# Supplementary Note: Sequence Edits in an Antibody Fv Directed at a Bacterial YbjN Domain-Containing Protein

## Sequences and site

The target is a YbjN domain-containing protein from Bacteria; the sequence shown may be one domain of it. The binder is an antibody Fv, with its heavy chain variable domain written HC and its light chain variable domain written LC. Residues are numbered sequentially along each chain shown, not by an antibody numbering scheme.

Target sequence: MSRTVEDVERYLAQLDRTFENDGGTFLLTGREGTPPIALRVDPPVVAVRVAIGPVPSDEAHQLRVLRRLLEYNATDLLHASYGIEDRTIVLSAGLVLDNLDANELEATLADIDLALARHVPTLHDMALH

Starting design, HC and LC: VH: DVQLQESGPSLVKPSQTLSLTCSVTGDFLGYDDVSWIRKFPGNRLEYMGFVQEFGISFYNPSLKSRISITRDTSKNQYYLDLNSVTTEDTATYYCANYDLDYWGQGTLVTVSA VL: DIVLTQSPATLSVTPGNSVSLSCRASQSVKTSLHWYQQKSHESPRLLIKYTSKLASGIPSRFSGSGSGTDFTLSINSVETEDFGMYFCQQSKKLHKTFGGGTKLEIK

Computed backbone of the complex, before any changes:
């Protein structure tokens, strides 16, 4: 059974997430100190994306940050991955709408929340120093 | 370090569109979302909204019918357009990051005939 | 909208004395309540984030407390540079809102 925008909205409310919904495009507040999470229902999937920040312009800082992102993808992330879109570092995940339930959404959002809390301070420091 | 700087006209006539630019400089690892906030005479602060890196915007419901916040990734610039202004839109306009940690210096915009 | 009510509207204090400023939310914001200072001709300056976390570069005489709907900013031994406006701001919702402000002035 393919879930709808209304199903996803109900799941987010059940998970006590604060959000705004605009036609199946959701903006969620992150946990304390984390970026907002964009979630788009785009059948047959739900795409979850978080903008982390720009790729550093300094070559040495850029190399260190990009290497660390690849290491995080290999060691710390289960549901999401870092990538680059137009010079922006992005953390993203995808979920299939067919038979989607609140537990699957919760697991993905929890993984993203934990990854952001663990990684963003380190990445921020590496981009500056 | 990160710096934000507002620019645009200081005087706008009623019924016209108020258009401002926020220029962001410096390396900043966090999100690139820029918020707009205004301060009215009498010290009332009003959050206007933000534009997300992926182009998704959130707007204060009281402004939603006449506000647009956009960005140009190639120039690291963010734009505020407020349509159909009245004298009640006279305020100092600030841009800031999403969490409101870093603020521009602000620009006073007067709406007057 | 989450309405933030600050009290008192004006607070007169002699330098060296301590003060507390109140912010009350119309519904729970949990710990997502922040405090700003704004002096004449300056931009707002973050003092306290998430109820009690002192922002970088802010003197330790500033502190914050509270949770849910009732929050307090405390300034121990007010200094002359502390006079100005103080605002609370909530980030529990995407529609961030500010309190009406408390003016701290010399007695």

No experiment stands behind this note: the structures and every effect on binding are model predictions.

In the modelled starting complex, HC covers a mostly hydrophobic surface of the target. HC Leu29 and Tyr31 lie near target Gly53, Pro35, Pro36, His124 and Ala127, and HC Gly30 shares a backbone hydrogen bond with target Gly53. HC Phe54 rests against target Arg49, Val50, Ala51 and Val90, while HC Tyr98 meets target Pro36. LC covers a more polar edge, where LC Lys30 forms a salt bridge with target Asp16, LC Tyr50 sits against target Glu32, and LC Lys92 hydrogen-bonds to target Thr18.

Each candidate below is compared with the baseline, the best design so far.

## HC Asp27His and HC Tyr98Leu

The first candidate carries two HC edits, Asp27His and Tyr98Leu. Its predicted binding is strongly reduced, so the baseline stays as it was. In the baseline, Asp27 only grazes target Leu128, whereas Tyr98 rests on target Pro36. The model finds no reliable placement for either new side chain, so the contacts do not explain the drop. Nor can it be assigned to one edit.

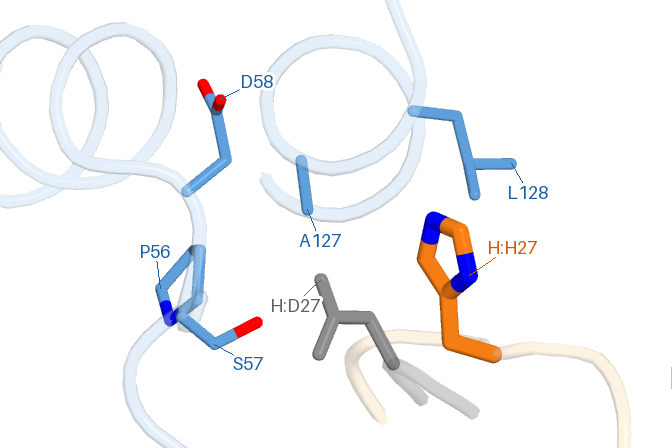
Close-up of HC Asp27His near target Ala127 and Leu128, with the old side chain gray, the new one orange and target residues blue. In every panel, a dashed line is a polar contact in that particular model; the text follows the consensus of the predictions, so the two can differ.

## HC Gly30Leu and HC Phe54Leu

This candidate pairs Gly30Leu with Phe54Leu, both in HC. Computed binding goes up, and the candidate becomes the new baseline. Gly30 gives up its backbone hydrogen bond with target Gly53, and Leu30 lies loosely near target Gly53, Pro54, His124 and Ala127. Leu54 leaves the patch that Phe54 covered and settles against target Glu85 and Thr88. One plausible reason is that Leu30 offers this surface a hydrophobic side chain where glycine has none, but the two edits are not separated.

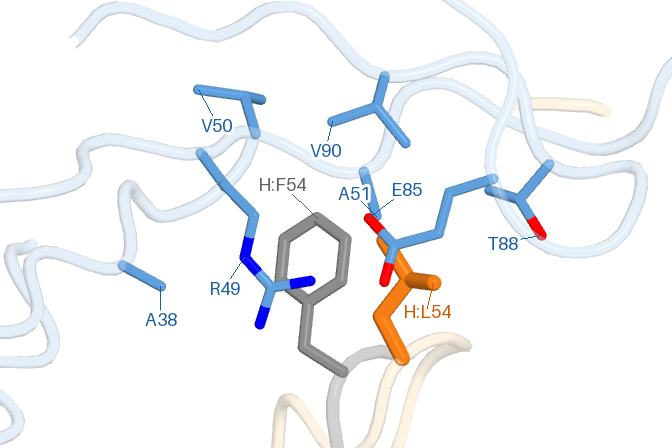
Close-up of HC Phe54Leu beside target Arg49, Ala51, Glu85, Thr88 and Val90.

## HC Leu29Gln, HC Leu54Met and HC Tyr98Thr

Three HC edits come together here: Leu29Gln, Leu54Met and Tyr98Thr. Predicted binding is reduced by a large margin, and the baseline is kept. Gln29 does gain contact with target His124. Met54 keeps target Glu85 but loses Thr88, and Thr98 no longer holds target Pro36, which Tyr98 had covered. The smaller Thr98 may simply leave that proline exposed, though the share of each edit is unknown.

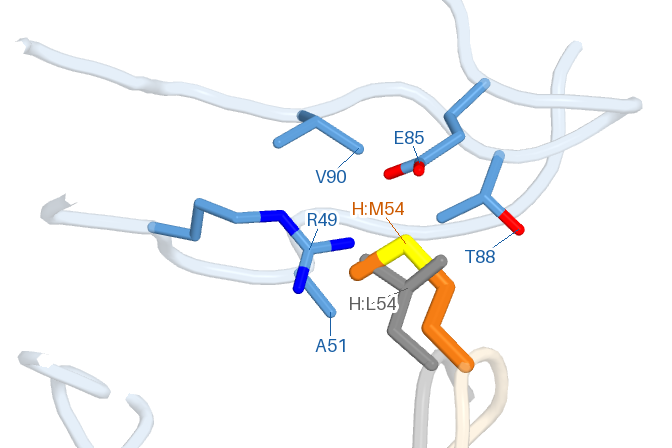
Close-up of HC Leu54Met beside target Arg49, Ala51, Glu85, Thr88 and Val90.

## HC Tyr31Trp

A single edit, HC Tyr31Trp, defines this candidate. It is expected to help, and it is carried forward as the new baseline. Tyr31 already sits between a strand and a helix of the target, touching Ile52, Gly53, Pro54, Leu123, His124 and Ala127, with a side-chain hydrogen bond to the backbone of Pro54. Trp31 keeps all of this and adds target Ile89 and Val120. The likely reason is its larger aromatic surface, which suits these mostly hydrophobic neighbors.

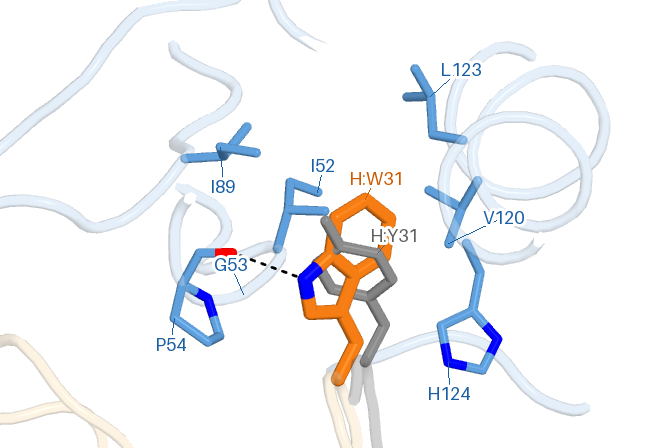
Close-up of HC Tyr31Trp among target Ile52, Pro54, Ile89, Val120, Leu123 and His124.

## HC Leu30Ala, HC Trp31Gln and HC Leu54Asn

The next candidate changes HC at three places: Leu30Ala, Trp31Gln and Leu54Asn. Computed binding goes down, and the baseline is unchanged. The binder is now modelled in a different pose. Leu30 had rested on target His124, Ala127 and Leu128, but Ala30 holds nothing. Gln31 only brushes target Met1 and Arg10, and Asn54 only brushes Gln14. Losing three hydrophobic side chains at once probably weakens the original placement, but no single edit can be blamed.

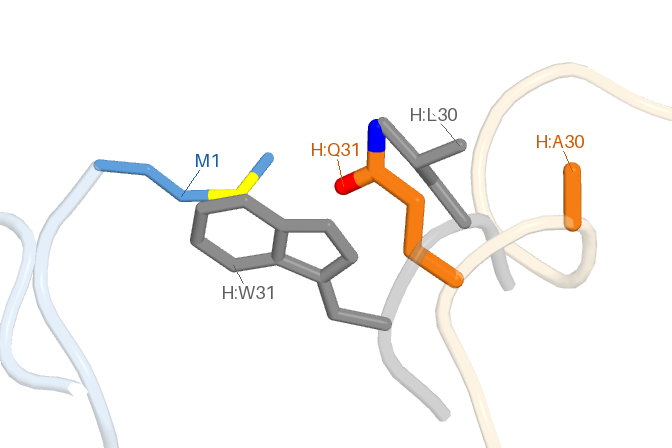
Close-up of HC Trp31Gln and HC Leu30Ala near target Met1, with the old binder laid onto the new pose.

## HC Leu29Phe

Here the only edit is HC Leu29Phe. Predicted binding is essentially unchanged, and the baseline stays. Neither Leu29 nor Phe29 makes a lasting contact with the target in these models, which fits the flat result.

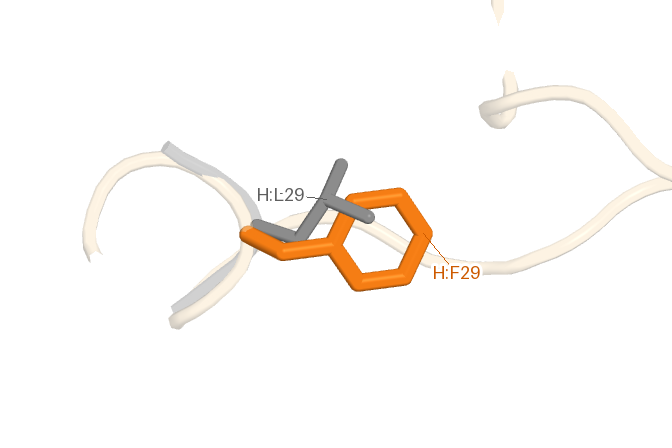
Close-up of HC Leu29Phe, with no target residue close enough to be drawn.

## HC Phe50Leu, HC Tyr98Trp and LC Thr31Val

This candidate combines HC Phe50Leu and HC Tyr98Trp with LC Thr31Val. It is expected to hurt badly, and the baseline is retained. Phe50 had covered target Pro36, while Leu50 makes only slight contact with target Leu27. Trp98 reaches target Thr34, Pro35 and Pro36, more than Tyr98 did, and LC residue 31 stays at the fringe of target Glu32. The binder also shifts: HC Leu30 loses target Ala127 and Leu128, and HC Trp31 loses Ile52. Those losses may outweigh the gains, but the edits remain entangled.

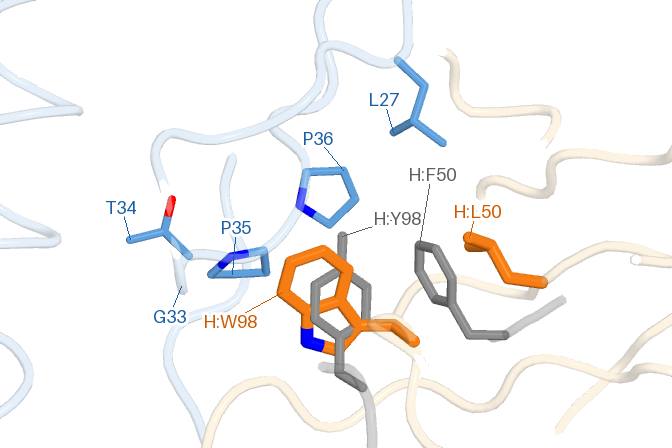
Close-up of HC Tyr98Trp and HC Phe50Leu near target Leu27, Thr34, Pro35 and Pro36.

## HC Tyr98Trp

Now HC Tyr98Trp is tried alone. Predicted binding is reduced, and the baseline holds. Both side chains rest on target Pro36, so the listed contacts do not account for the loss. A larger aromatic ring is evidently no advantage here in the model.

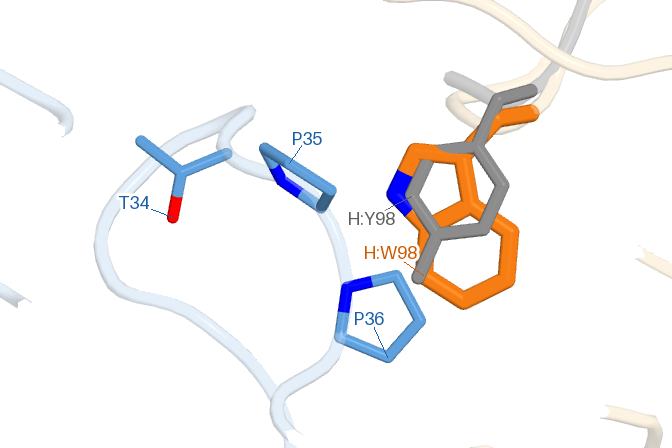
Close-up of HC Tyr98Trp beside target Thr34, Pro35 and Pro36.

## LC Lys53Arg

The edit is LC Lys53Arg. It leaves computed binding about level, and the baseline is not replaced. Lys53 forms a salt bridge with target Glu32, and Arg53 forms the same one, as expected when one positive charge replaces another.

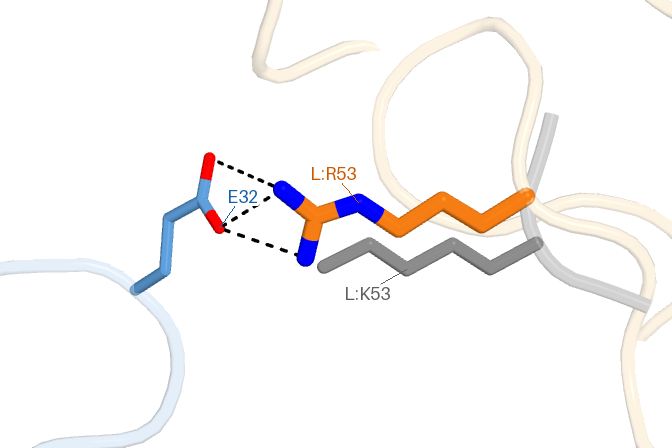
Close-up of LC Lys53Arg facing target Glu32.

## LC Lys92His

LC Lys92His is the sole edit in this candidate. Predicted binding barely moves, and the baseline remains. Lys92 hydrogen-bonds to target Thr18, and so does His92. Both side chains are polar, which probably explains why the exchange is tolerated.

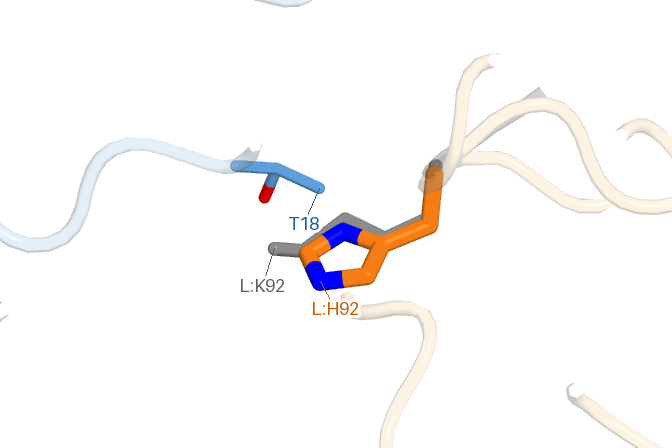
Close-up of LC Lys92His beside target Thr18.

## HC Tyr98Trp and LC Lys53Arg

Two edits already seen singly, HC Tyr98Trp and LC Lys53Arg, are joined here. The pair is expected to hurt, and the baseline stays in place. Trp98 touches target Gly33, Thr34, Pro35 and Pro36, against Pro36 alone for Tyr98, while Arg53 keeps the salt bridge with target Glu32. The single-edit candidates suggest that the loss comes from Trp98, although its wider contact offers no explanation.

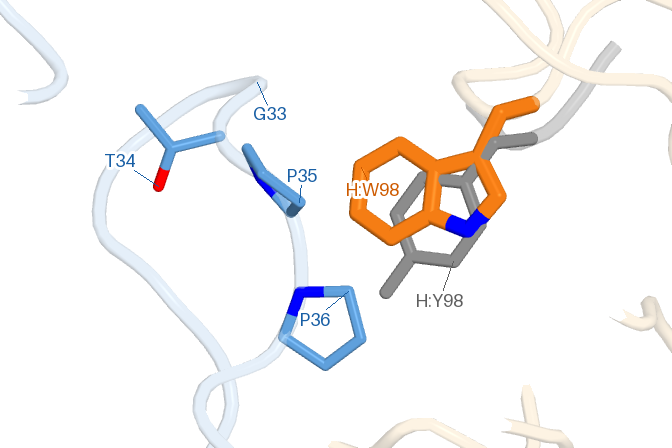
Close-up of HC Tyr98Trp beside target Gly33, Thr34, Pro35 and Pro36.

## HC Phe28Glu, HC Leu29Phe and LC Lys93Thr

This candidate joins HC Phe28Glu and HC Leu29Phe with LC Lys93Thr. Predicted binding is improved, and the candidate becomes the new baseline. Phe28 had no lasting target contact, whereas Glu28 lies loosely near target His124, Leu128 and His129. Phe29 still touches nothing, and Thr93 keeps the contact with target Thr18 that Lys93 had. Elsewhere, the backbone of HC Leu30 gains a hydrogen bond to target His124. Since Leu29Phe alone was neutral, the gain more likely involves Glu28, Thr93 or both; the data do not say which.

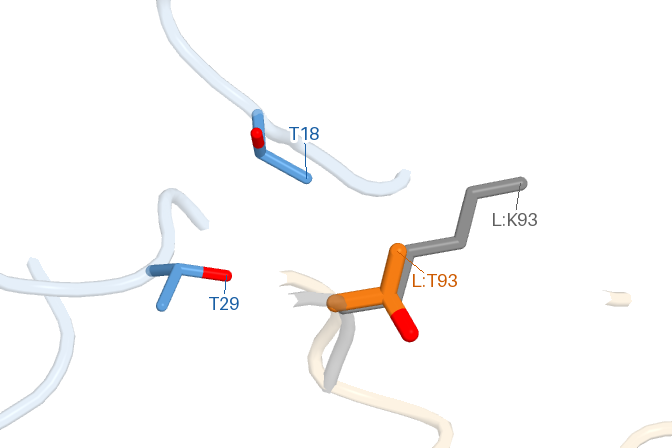
Close-up of LC Lys93Thr beside target Thr18 and Thr29.

## HC Trp31Val and HC Ser57Thr

Two HC edits, Trp31Val and Ser57Thr, make up this candidate. Computed binding goes down sharply, and the baseline is kept. Trp31 had spanned target Ile52, Gly53, Pro54, Ile89, Leu123, His124 and Ala127, but Val31 holds none of them. The pose shifts, and HC Leu30 loses its contacts with target His124, Ala127 and Leu128. Residue 57 stays marginal, near target Leu27, before and after. Valine is probably too small to replace tryptophan here, though Ser57Thr was not tested apart.

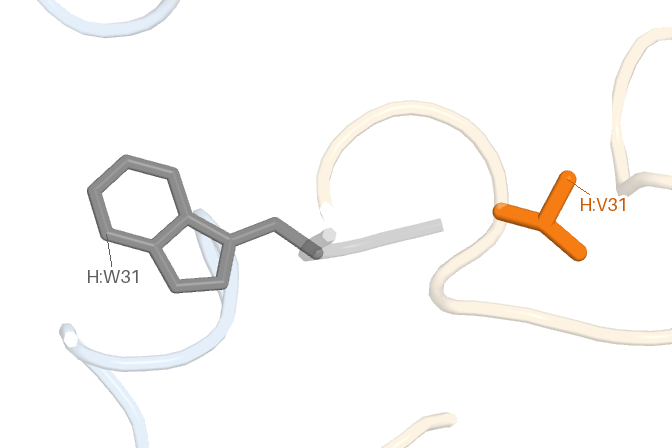
Close-up of HC Trp31Val, with the old binder laid onto the new pose and no target residue close enough to be drawn.

## HC Asp99Glu and LC Lys53Leu

HC Asp99Glu and LC Lys53Leu are tried together. The pair leaves predicted binding roughly unchanged, and the baseline stands. Asp99 and Glu99 both lie only at the edge of target Gly33, with Glu99 also near Thr34. Leu53 loses the salt bridge with target Glu32, as an uncharged side chain must, while LC Thr31 gains a hydrogen bond to that same glutamate. This new bond may partly compensate.

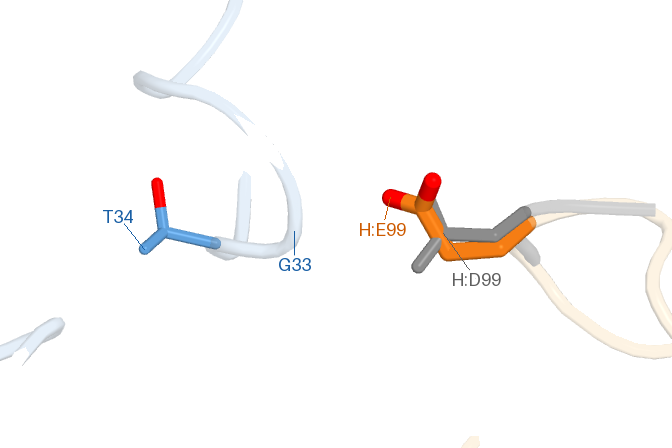
Close-up of HC Asp99Glu beside target Gly33 and Thr34.

## HC Tyr98Arg

The edit here is HC Tyr98Arg. Predicted binding is about the same, and the baseline is not replaced. Tyr98 rests on target Pro36, whereas Arg98 rests on neighboring Pro35, so contact with the proline pair persists in altered form. That may be why the exchange costs little.

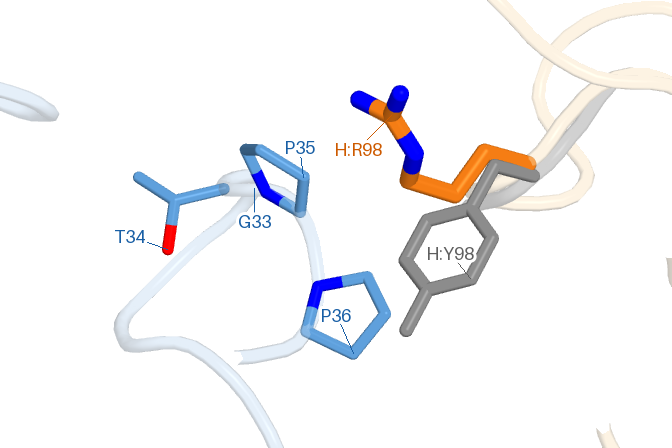
Close-up of HC Tyr98Arg beside target Gly33, Thr34, Pro35 and Pro36.

## Final design

The overall best is the candidate with HC Phe28Glu, HC Leu29Phe and LC Lys93Thr, built on the earlier HC Gly30Leu, Phe54Leu and Tyr31Trp. Its predicted binding is far better than that of the starting design, and the model is confident of its interface.

Final design, HC and LC: VH: DVQLQESGPSLVKPSQTLSLTCSVTGDEFLWDDVSWIRKFPGNRLEYMGFVQELGISFYNPSLKSRISITRDTSKNQYYLDLNSVTTEDTATYYCANYDLDYWGQGTLVTVSA VL: DIVLTQSPATLSVTPGNSVSLSCRASQSVKTSLHWYQQKSHESPRLLIKYTSKLASGIPSRFSGSGSGTDFTLSINSVETEDFGMYFCQQSKTLHKTFGGGTKLEIK

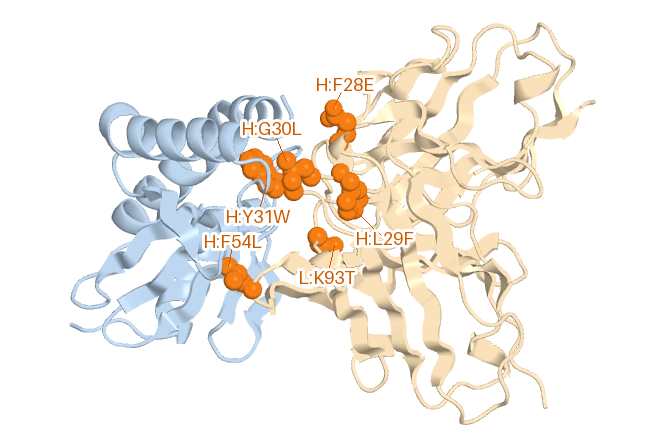
The whole final complex, with the target pale blue, the binder pale orange, and side chains that differ from the start shown as orange spheres.

## What this target wants from a binder

The predictions favor a large aromatic side chain at HC 31, set between target Ile52 to Pro54 and the helix bearing Leu123, His124 and Ala127. Tryptophan is preferred to tyrosine in a clean comparison. Glutamine and valine accompany losses and altered poses, though always alongside other edits.

Leucine at HC 30 and HC 54 belongs to the best design, but neither was isolated. HC 30 adjoins target Ala127 and Leu128, where a hydrophobic side chain makes sense; HC 54 adjoins target Arg49, Glu85 and Thr88.

At HC 98, tyrosine or arginine serves against target Pro35 and Pro36. Tryptophan is best avoided, even though it touches as much or more; leucine and threonine appear only in combinations that fare badly.

The LC edge is more forgiving. Lysine or histidine at LC 92 suits target Thr18, and the salt bridge from LC 53 to target Glu32 seems dispensable in the one combination that removes it. LC Lys30, opposite target Asp16, was never varied, so its importance is open. The broader lesson the predictions favor is to protect the hydrophobic HC anchor first, and not to take a longer list of contacts as proof of better binding.